# Reshaping a nanobody against nuclear receptor 2C2-associated protein

Our target was nuclear receptor 2C2-associated protein, a small eukaryotic protein.

Target sequence: MTSVIKDASSIRVSSVLNRDVKQFGKKYMFDDDVETCWNSDSGLPQYVILDFTEPVHVNELRIKFQGGFVGKDCQVQASNGESEFTHVTDFYPEDINSLQVFKVNDFPKGSTKVKILFAGSTDFFGRITIYKLDLLGGVS

The site was built from loops. One stretch carried L17, N18 and R19, and another offered the polar D41 and S42 beside G43. A further loop held two aromatic rings, F124 and F125, between the acidic D123 and the basic R127.

The binder was a nanobody, which we will number sequentially along its chain rather than by an antibody scheme.

Starting sequence: QLQLVESGGGLVQAGGSLRLSCTASGSIYDMGWFRQGPGKEREFVAVIRWSDGNTYYVDSVKGRFTISRDNAKNTLYLQMNSLKSEDTAVYYCAAVSLRELFQTYWGKGTRVTVSS

Structure prediction before any mutation:
Amino acid sequence: MTSVIKDASSIRVSSVLNRDVKQFGKKYMFDDDVETCWNSDSGLPQYVILDFTEPVHVNELRIKFQGGFVGKDCQVQASNGESEFTHVTDFYPEDINSLQVFKVNDFPKGSTKVKILFAGSTDFFGRITIYKLDLLGGVS
Amino acid sequence: QLQLVESGGGLVQAGGSLRLSCTASGSIYDMGWFRQGPGKEREFVAVIRWSDGNTYYVDSVKGRFTISRDNAKNTLYLQMNSLKSEDTAVYYCAAVSLRELFQTYWGKGTRVTVSS
């Protein structure tokens, strides 16, 4: 079981605070720098979508938020690239700064897209701040 | 630093209407309305992006509540129609300032009571 982040052909986020990708962009979830982060804009839902050129499977989600800007009522979703995203699992982060680990069960075979959906936020304006996001599994 | 002054709350019968106002003292990125009912947590009602007027509502108020702004007066409004008893709450104005994008500024709240 290894990180599949390196295998993504593209990664998209729902929004970036003030559209300032230089300061707050998606890359800061994956740069191994504990001081940089993705900051979403206001609004709900927020999400991260990863695309892959080959099918993947995901067994585990690891995520580190900024306390106060933590996702609520969250989901992992998947797609084979030609269909709508389907629900895979729910997860419920705590409002804390430390790295949180969530198991992903019954990940669909043939999946080439993964979506992490944040239906709510502990921030009243719906903002999400993520220092680290990792997906563990493999290329199938 | 950003000051928010709400008005317009009161007692109203079910099916009635009220209009809330909130005047801000500074530059705004987003403004919105939130509410806290008896024994409940504070919840999102509606938000407006100040620059372009785009709006977003919680499902329970769609079609009944309208958020709007007046740029010249730096004022946020909430028009509440077809009020129900479950709309009874303290309504709070909140804002994200253009100068402090990670800060949230809150008004003192205005009470809305919907009687049956």
């Amino acid at each position: 079981m290894t990180s599949v982040i390196k295998d993504a052909s593209s990664i998209r986020v729902s929004s970036v605070l003030n559209r300032d990708v230089k300061q707050f962009g998606k890359k800061y979830m994956f740069d191994d720098d504990v001081e940089t982060c993705w900051n979403s804009d206001s609004g709900l839902p927020q999400y991260v979508i990863l695309d892959f050129t080959e099918p993947v499977h995901v067994n585990e989600l690891r995520i580190k938020f900024q306390g106060g800007f933590v996702g609520k009522d969250c989901q992992v979703q998947a797609s084979n690239g030609e269909s709508e995203f389907t629900h895979v699992t729910d997860f419920y982060p705590e409002d804390i700064n430390s790295l949180q680990v969530f198991k992903v069960n019954d990940f669909p075979k043939g999946s080439t897209k993964v979506k992490i959906l944040f239906a709510g936020s502990t921030d009243f304006f719906g903002r999400i701040t993520i220092y680290k996001l990792d997906l563990l599994g493999g290329v199938s | 630093q950003l000051q928010l002054v709400e008005s317009g709350g009161g007692l109203v019968q079910a099916g009635g209407s009220l209009r809330l106002s909130c005047t801000a003292s500074g530059s705004i990125y987003d403004m919105g309305w939130f509410r806290q009912g008896p024994g409940k947590e504070r919840e999102f009602v509606a938000v407006i992006r100040w620059s372009d007027g785009n709006t977003y509502y919680v499902d329970s108020v769609k079609g009944r509540f309208t958020i709007s702004r007046d740029n010249a007066k730096n004022t946020l409004y909430l028009q509440m129609n077809s009020l129900k008893s479950e709309d009874t709450a303290v309504y709070y104005c909140a804002a994200v300032s253009l100068r402090e994008l990670f800060q949230t500024y809150w008004g003192k709240g205005t009470r809305v009571t919907v009687s049956s």

Each variant was made from the best design so far and compared with it. Bear in mind that all structures and outcomes here were computed, not measured, and real binding may differ.

## V47L

Let us begin at the edge of CDR2, where the nanobody's V47 rested against the target's F125. The swap to leucine made this hydrophobic side chain one carbon larger.

The variant scored above the starting design, and L47 was carried forward. Leucine still touched F125 and now reached the target's S42 as well, while the binder's L101 picked up the target's F24. Probably the longer side chain filled space that valine had left open.

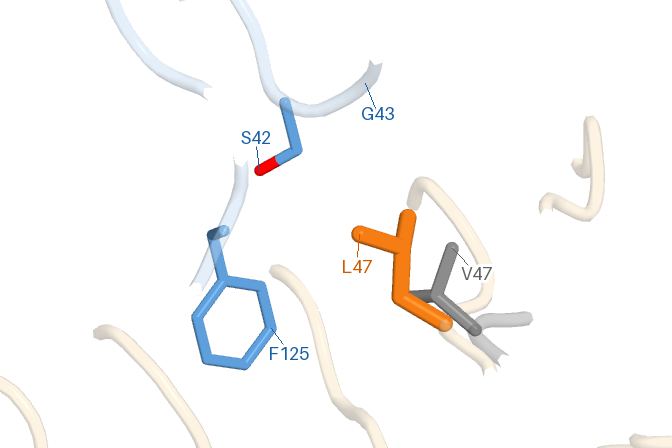
V47L beside the target's S42, G43 and F125, with the old side chain in gray, the new one in orange and target residues in blue. Throughout, dashed lines are the polar contacts of just the one model drawn; a bond that most other predictions lack is treated as absent in the text.

## R49H

In CDR2, the binder's R49 lay against the target's D41 and S42 and hydrogen-bonded to the S42 backbone. It was swapped for histidine, which is shorter and usually neutral.

The modelled interaction got weaker, so arginine stayed. Histidine only packed against S42, and the binder's S51 lost its hydrogen bond to D41. New contacts elsewhere, including a salt bridge from the binder's D52 to the target's R19, apparently could not make up for the looser hold on this loop.

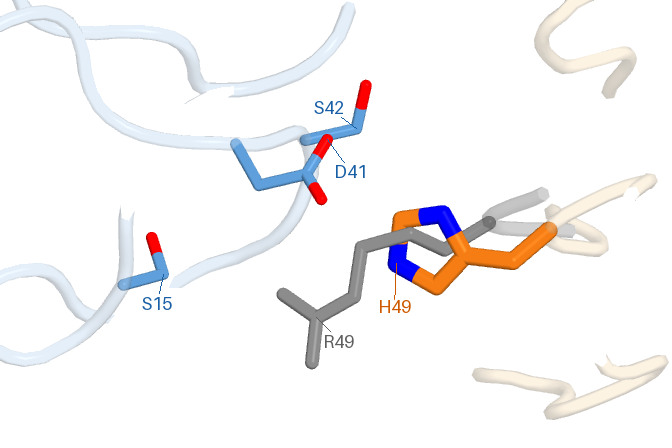
R49H with the target's S15, D41 and S42.

## L98I

Over in CDR3, the binder's L98 touched the target's L17 and N18. Isoleucine offered the same size, with the branch moved closer to the backbone.

This variant was predicted to bind more weakly and was set aside. I98 touched N18 but no longer L17, which suggests that leucine's shape mattered for spanning the pair.

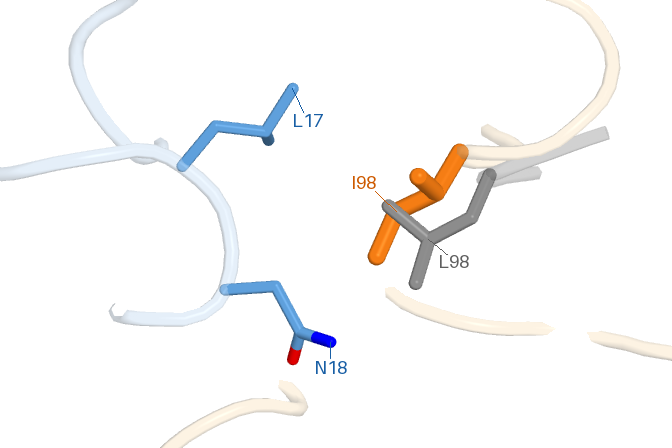
L98I next to the target's L17 and N18.

## R99G

The next binder residue, R99, had no lasting contact with the target. Glycine removed its side chain altogether.

The swap was computed to be unfavorable, and R99 remained. Glycine made no stable contact either, and the binder's Y56 came away from the target's G43. The contacts do not readily explain this result, although glycine may have made CDR3 too flexible.

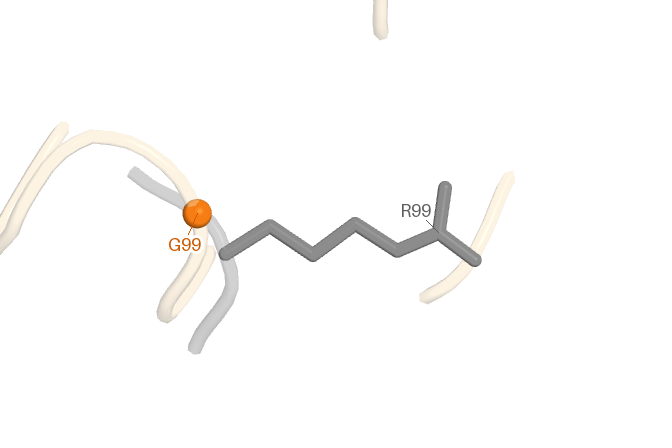
R99G, with no target residue near enough to be drawn.

## T104Y

Near the end of CDR3, the binder's T104 sat against the target's F125. Tyrosine put an aromatic ring there and carried the hydroxyl farther out.

The swap was predicted to boost binding, and Y104 joined L47 in the best design so far. Tyrosine lay along the target's D123, F124 and F125, hydrogen-bonding to D123 and to the F124 backbone. Meanwhile, the binder's L101 traded the target's F24 for L17. Tyrosine seems to have matched the mixed chemistry of its loop, offering a ring to the phenylalanines and hydrogen bonding to the polar groups.

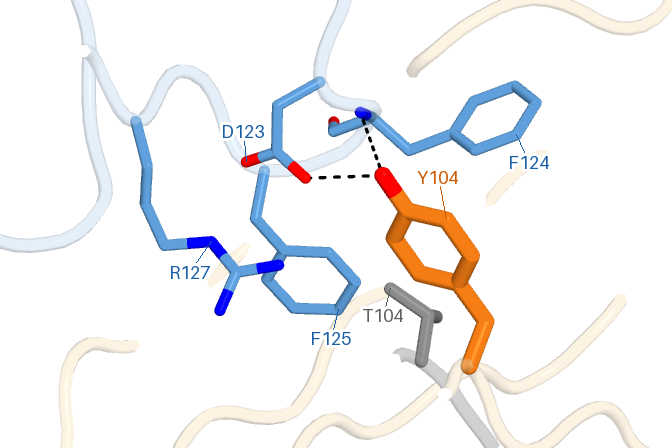
T104Y with the target's D123, F124, F125 and R127.

## L101P

The binder's L101, also in CDR3, now touched the target's L17, and its backbone hydrogen-bonded to the target's R127. It was replaced by proline, a compact residue that restricts the backbone.

The variant scored below the best design so far and was dropped. The hydrogen bond survived, but both position 101 and the binder's L98 lost L17, and the binder's F102 lost the target's Q66. Proline probably altered the loop's shape as well as shortening its reach.

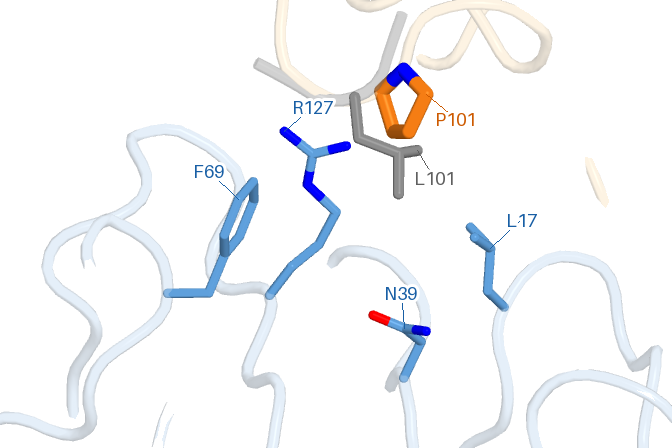
L101P among the target's L17, N39, F69 and R127.

## Y104W

Now back to the binder's Y104, with its packing and hydrogen bonds along the target's D123 to F125. Tryptophan kept the position aromatic, but with a larger ring system and no hydroxyl.

This variant scored far below the best design so far, and tyrosine stayed. The nanobody could not be placed reliably on the target, so we have no new contacts to interpret. Excess bulk and the missing hydroxyl are possible reasons, but they remain guesses.

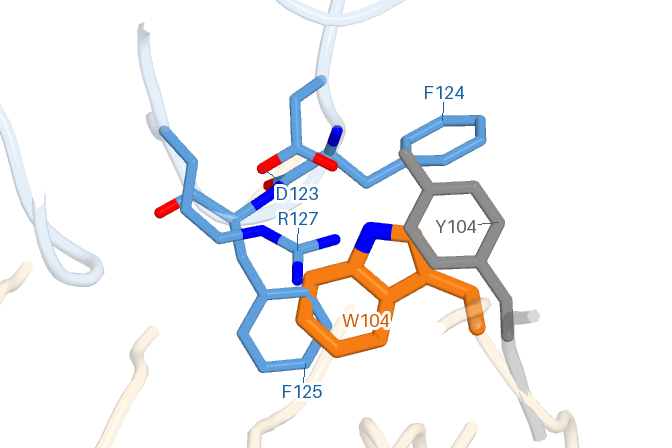
Y104W laid onto the earlier design's pose, with the target's D123, F124, F125 and R127.

## Y104D

Aspartate was also tried in place of Y104, bringing a short, negative side chain to where the ring had met the target's D123, F124 and F125.

The swap was predicted to diminish binding and was not kept. D104 still touched F125 and formed a salt bridge with the target's R127, but it sat close to the similarly charged D123 and lacked tyrosine's hydrogen bonds. Among other shifts, the binder's D30 lost contact with F125. Repulsion and reduced packing likely outweighed the salt bridge.

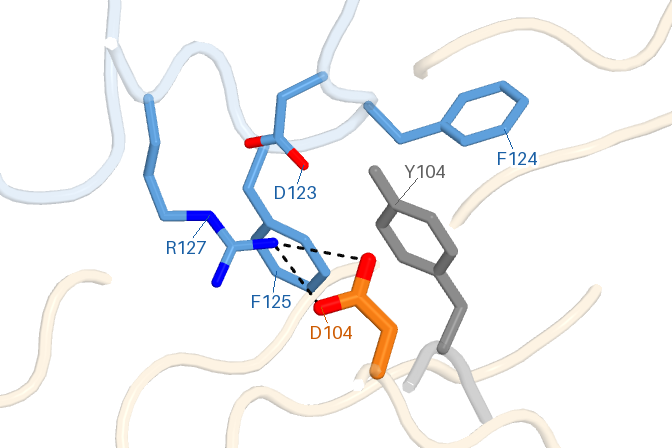
Y104D with the target's D123, F124, F125 and R127.

## Y56F

At the far edge of CDR2, the binder's Y56 leaned on the target's G43. Phenylalanine preserved the ring and removed the hydroxyl.

The modelled interaction got stronger, and F56 was carried forward with L47 and Y104. The ring touched G43 just as before, so the contacts leave the gain unexplained. Perhaps the hydroxyl, which made no hydrogen bond to the target, had been costly to shield from water.

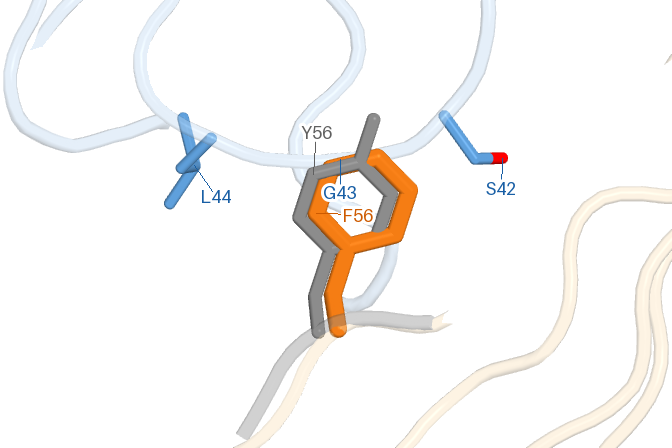
Y56F beside the target's S42, G43 and L44.

## V96D

Early in CDR3, the binder's V96 nestled against the target's F125 and R127. Aspartate replaced it with a negative side chain of similar size.

The variant was predicted to bind much more weakly, and valine stayed. D96 kept the F125 contact and made a salt bridge with R127. However, the binder's Y29 lost its packing against the target's L17 and its hydrogen bonds to the target's D41 and N18 backbone. Burying a charge beside F125 may have been expensive, and the disturbance seems to have spread to CDR1.

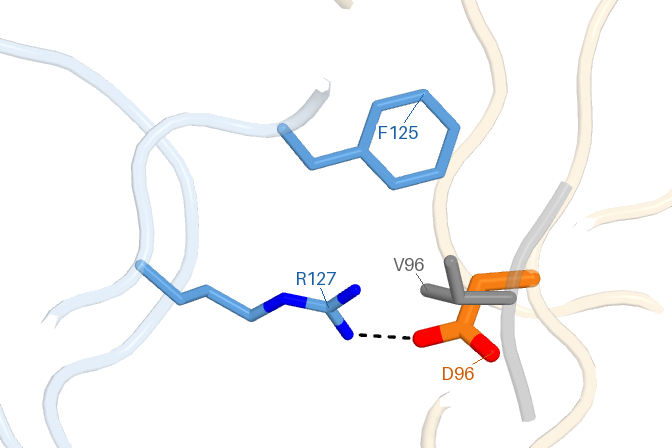
V96D with the target's F125 and R127.

## Y104T

This swap restored the original threonine at binder position 104, now with F56 present. The outgoing tyrosine had spanned the target's D123, F124 and F125, hydrogen-bonding to the first two.

The reversal was computed to be unfavorable, so Y104 was retained. Threonine touched only F125, supporting the idea that tyrosine's advantage came from engaging more of the loop.

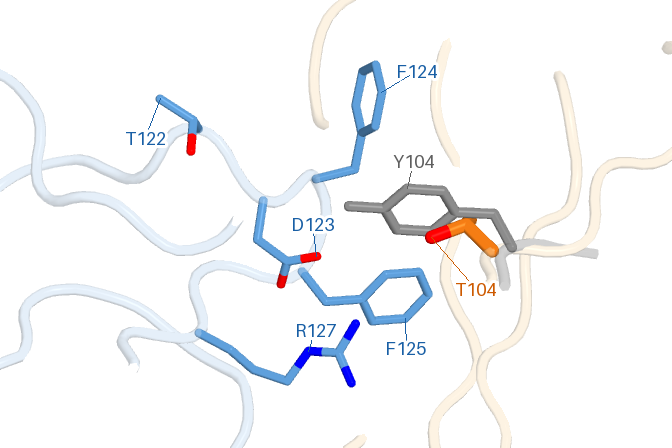
Y104T with the target's T122, D123, F124, F125 and R127.

## R49K

Recall that the binder's R49 contacted the target's D41 and S42, with a hydrogen bond to the S42 backbone. Lysine kept the positive charge but ended in a single amino group.

The variant scored below the best design so far, and arginine again stayed. K49 packed against D41 and formed a salt bridge with it, yet let go of S42. Histidine had kept only S42 and lysine only D41, so arginine's value probably lay in reaching both while bonding to the backbone.

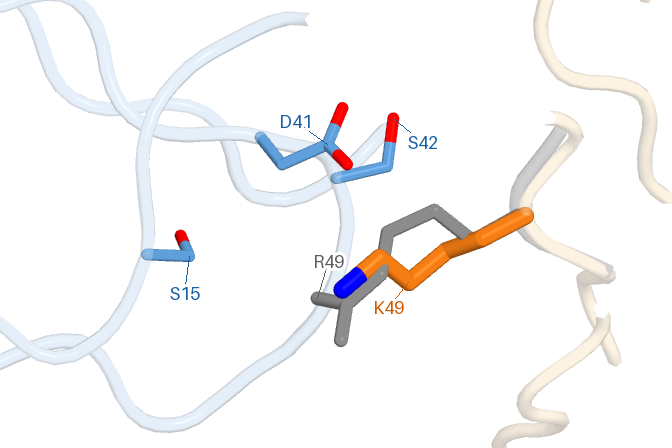
R49K with the target's S15, D41 and S42.

## V96A

Here the binder's V96, in contact with the target's F125 and R127, was trimmed to alanine, which is still nonpolar.

Predicted binding weakened, and the swap was discarded. A96 touched F125 but not R127. Although the binder's L101 gained the target's F69, its Y29 lost the target's L17 and N18. Both replacements at position 96 therefore cost Y29 contacts, hinting that valine's hydrophobic bulk helped seat the nanobody.

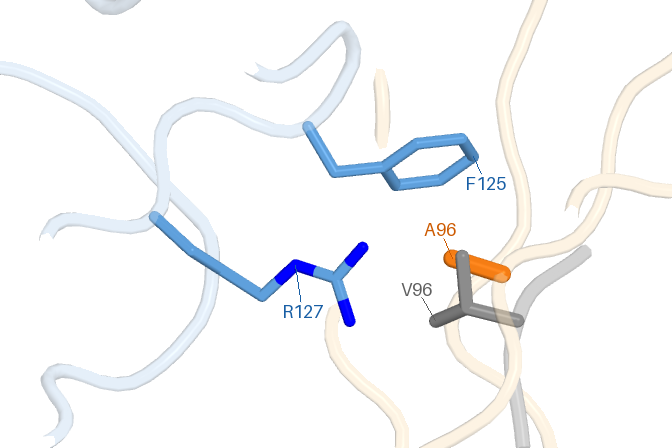
V96A with the target's F125 and R127.

## D30G

In CDR1, the binder's D30 hydrogen-bonded to the target's S42 and touched F125, while lying near the negative charge of the target's D41. Glycine took away both side chain and charge.

The modelled interaction got far weaker, and D30 was kept. G30 only grazed F125, the binder's F34 lost that ring, and its Y29 lost the target's N18. A salt bridge did appear between the binder's D52 and the target's R19. Aspartate's hydrogen bond and packing were apparently worth more than any relief from repulsion.

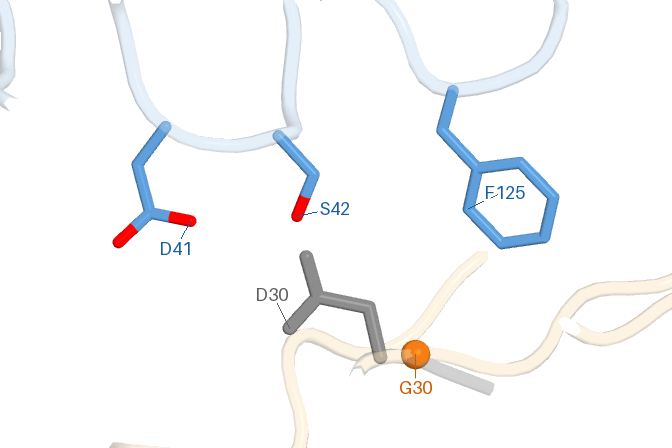
D30G with the target's D41, S42 and F125.

## D30L

Leucine was another replacement for the binder's D30, putting uncharged bulk where aspartate had bonded to the target's S42 and touched F125.

This swap was computed to be strongly unfavorable, leaving aspartate in place. L30 packed against S42 and F125 but made no hydrogen bond. The binder's L47 and R49 also lost their packing against S42, and its V96 lost the target's R127. Since glycine and leucine both fared so poorly, the position probably called for a compact side chain able to hydrogen-bond to S42.

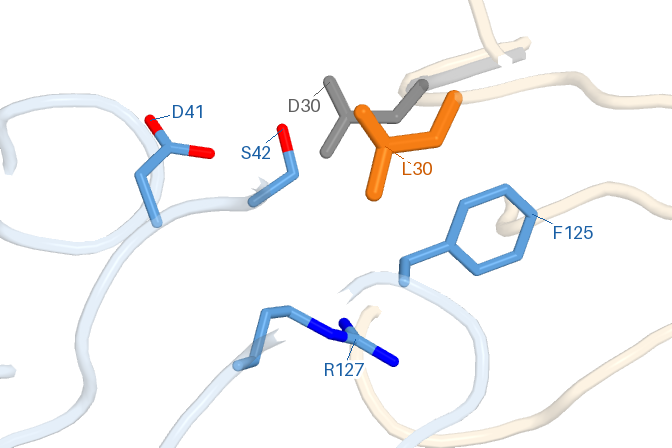
D30L with the target's D41, S42, F125 and R127.

## V47L+Y56F+T104Y

That brings us to the best design overall, V47L+Y56F+T104Y. It scored far above the starting nanobody, and its interface was predicted with confidence.

Final sequence: QLQLVESGGGLVQAGGSLRLSCTASGSIYDMGWFRQGPGKEREFVALIRWSDGNTFYVDSVKGRFTISRDNAKNTLYLQMNSLKSEDTAVYYCAAVSLRELFQYYWGKGTRVTVSS

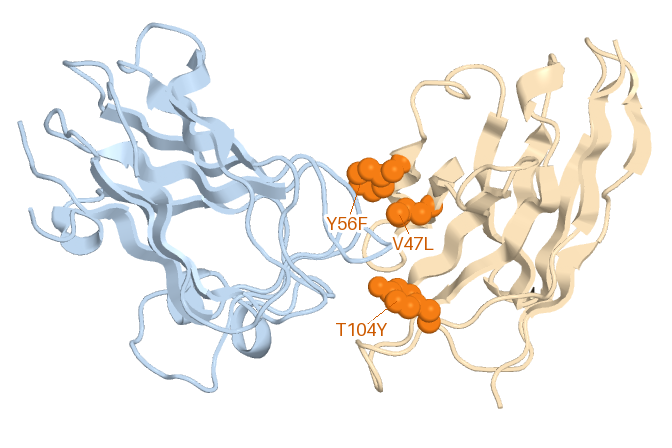
The whole final complex, with the target in pale blue, the binder in pale orange and the side chains of V47L+Y56F+T104Y as orange spheres.

So what did this target want from a binder? The predictions favored a largely hydrophobic cradle for its F124 and F125, built from the binder's F34, L47, A94, V96, Y104 and W106. At position 104, tyrosine did best of those tried, combining packing with hydrogen bonds.

Along the target's D41 to G43, they favored the binder's D30 and R49 as hydrogen-bond partners, with phenylalanine at 56. The binder's Y29 and S51 also bonded to D41, though neither was varied. Facing the target's L17, leucine was preferred at binder positions 98 and 101.

The predictions argued against glycine at 99, proline at 101, tryptophan at 104, a smaller or acidic residue at 96, and a nonpolar one at 30. They also argued against judging by charge alone: every variant that gained a salt bridge gave up other contacts and scored below the design it came from.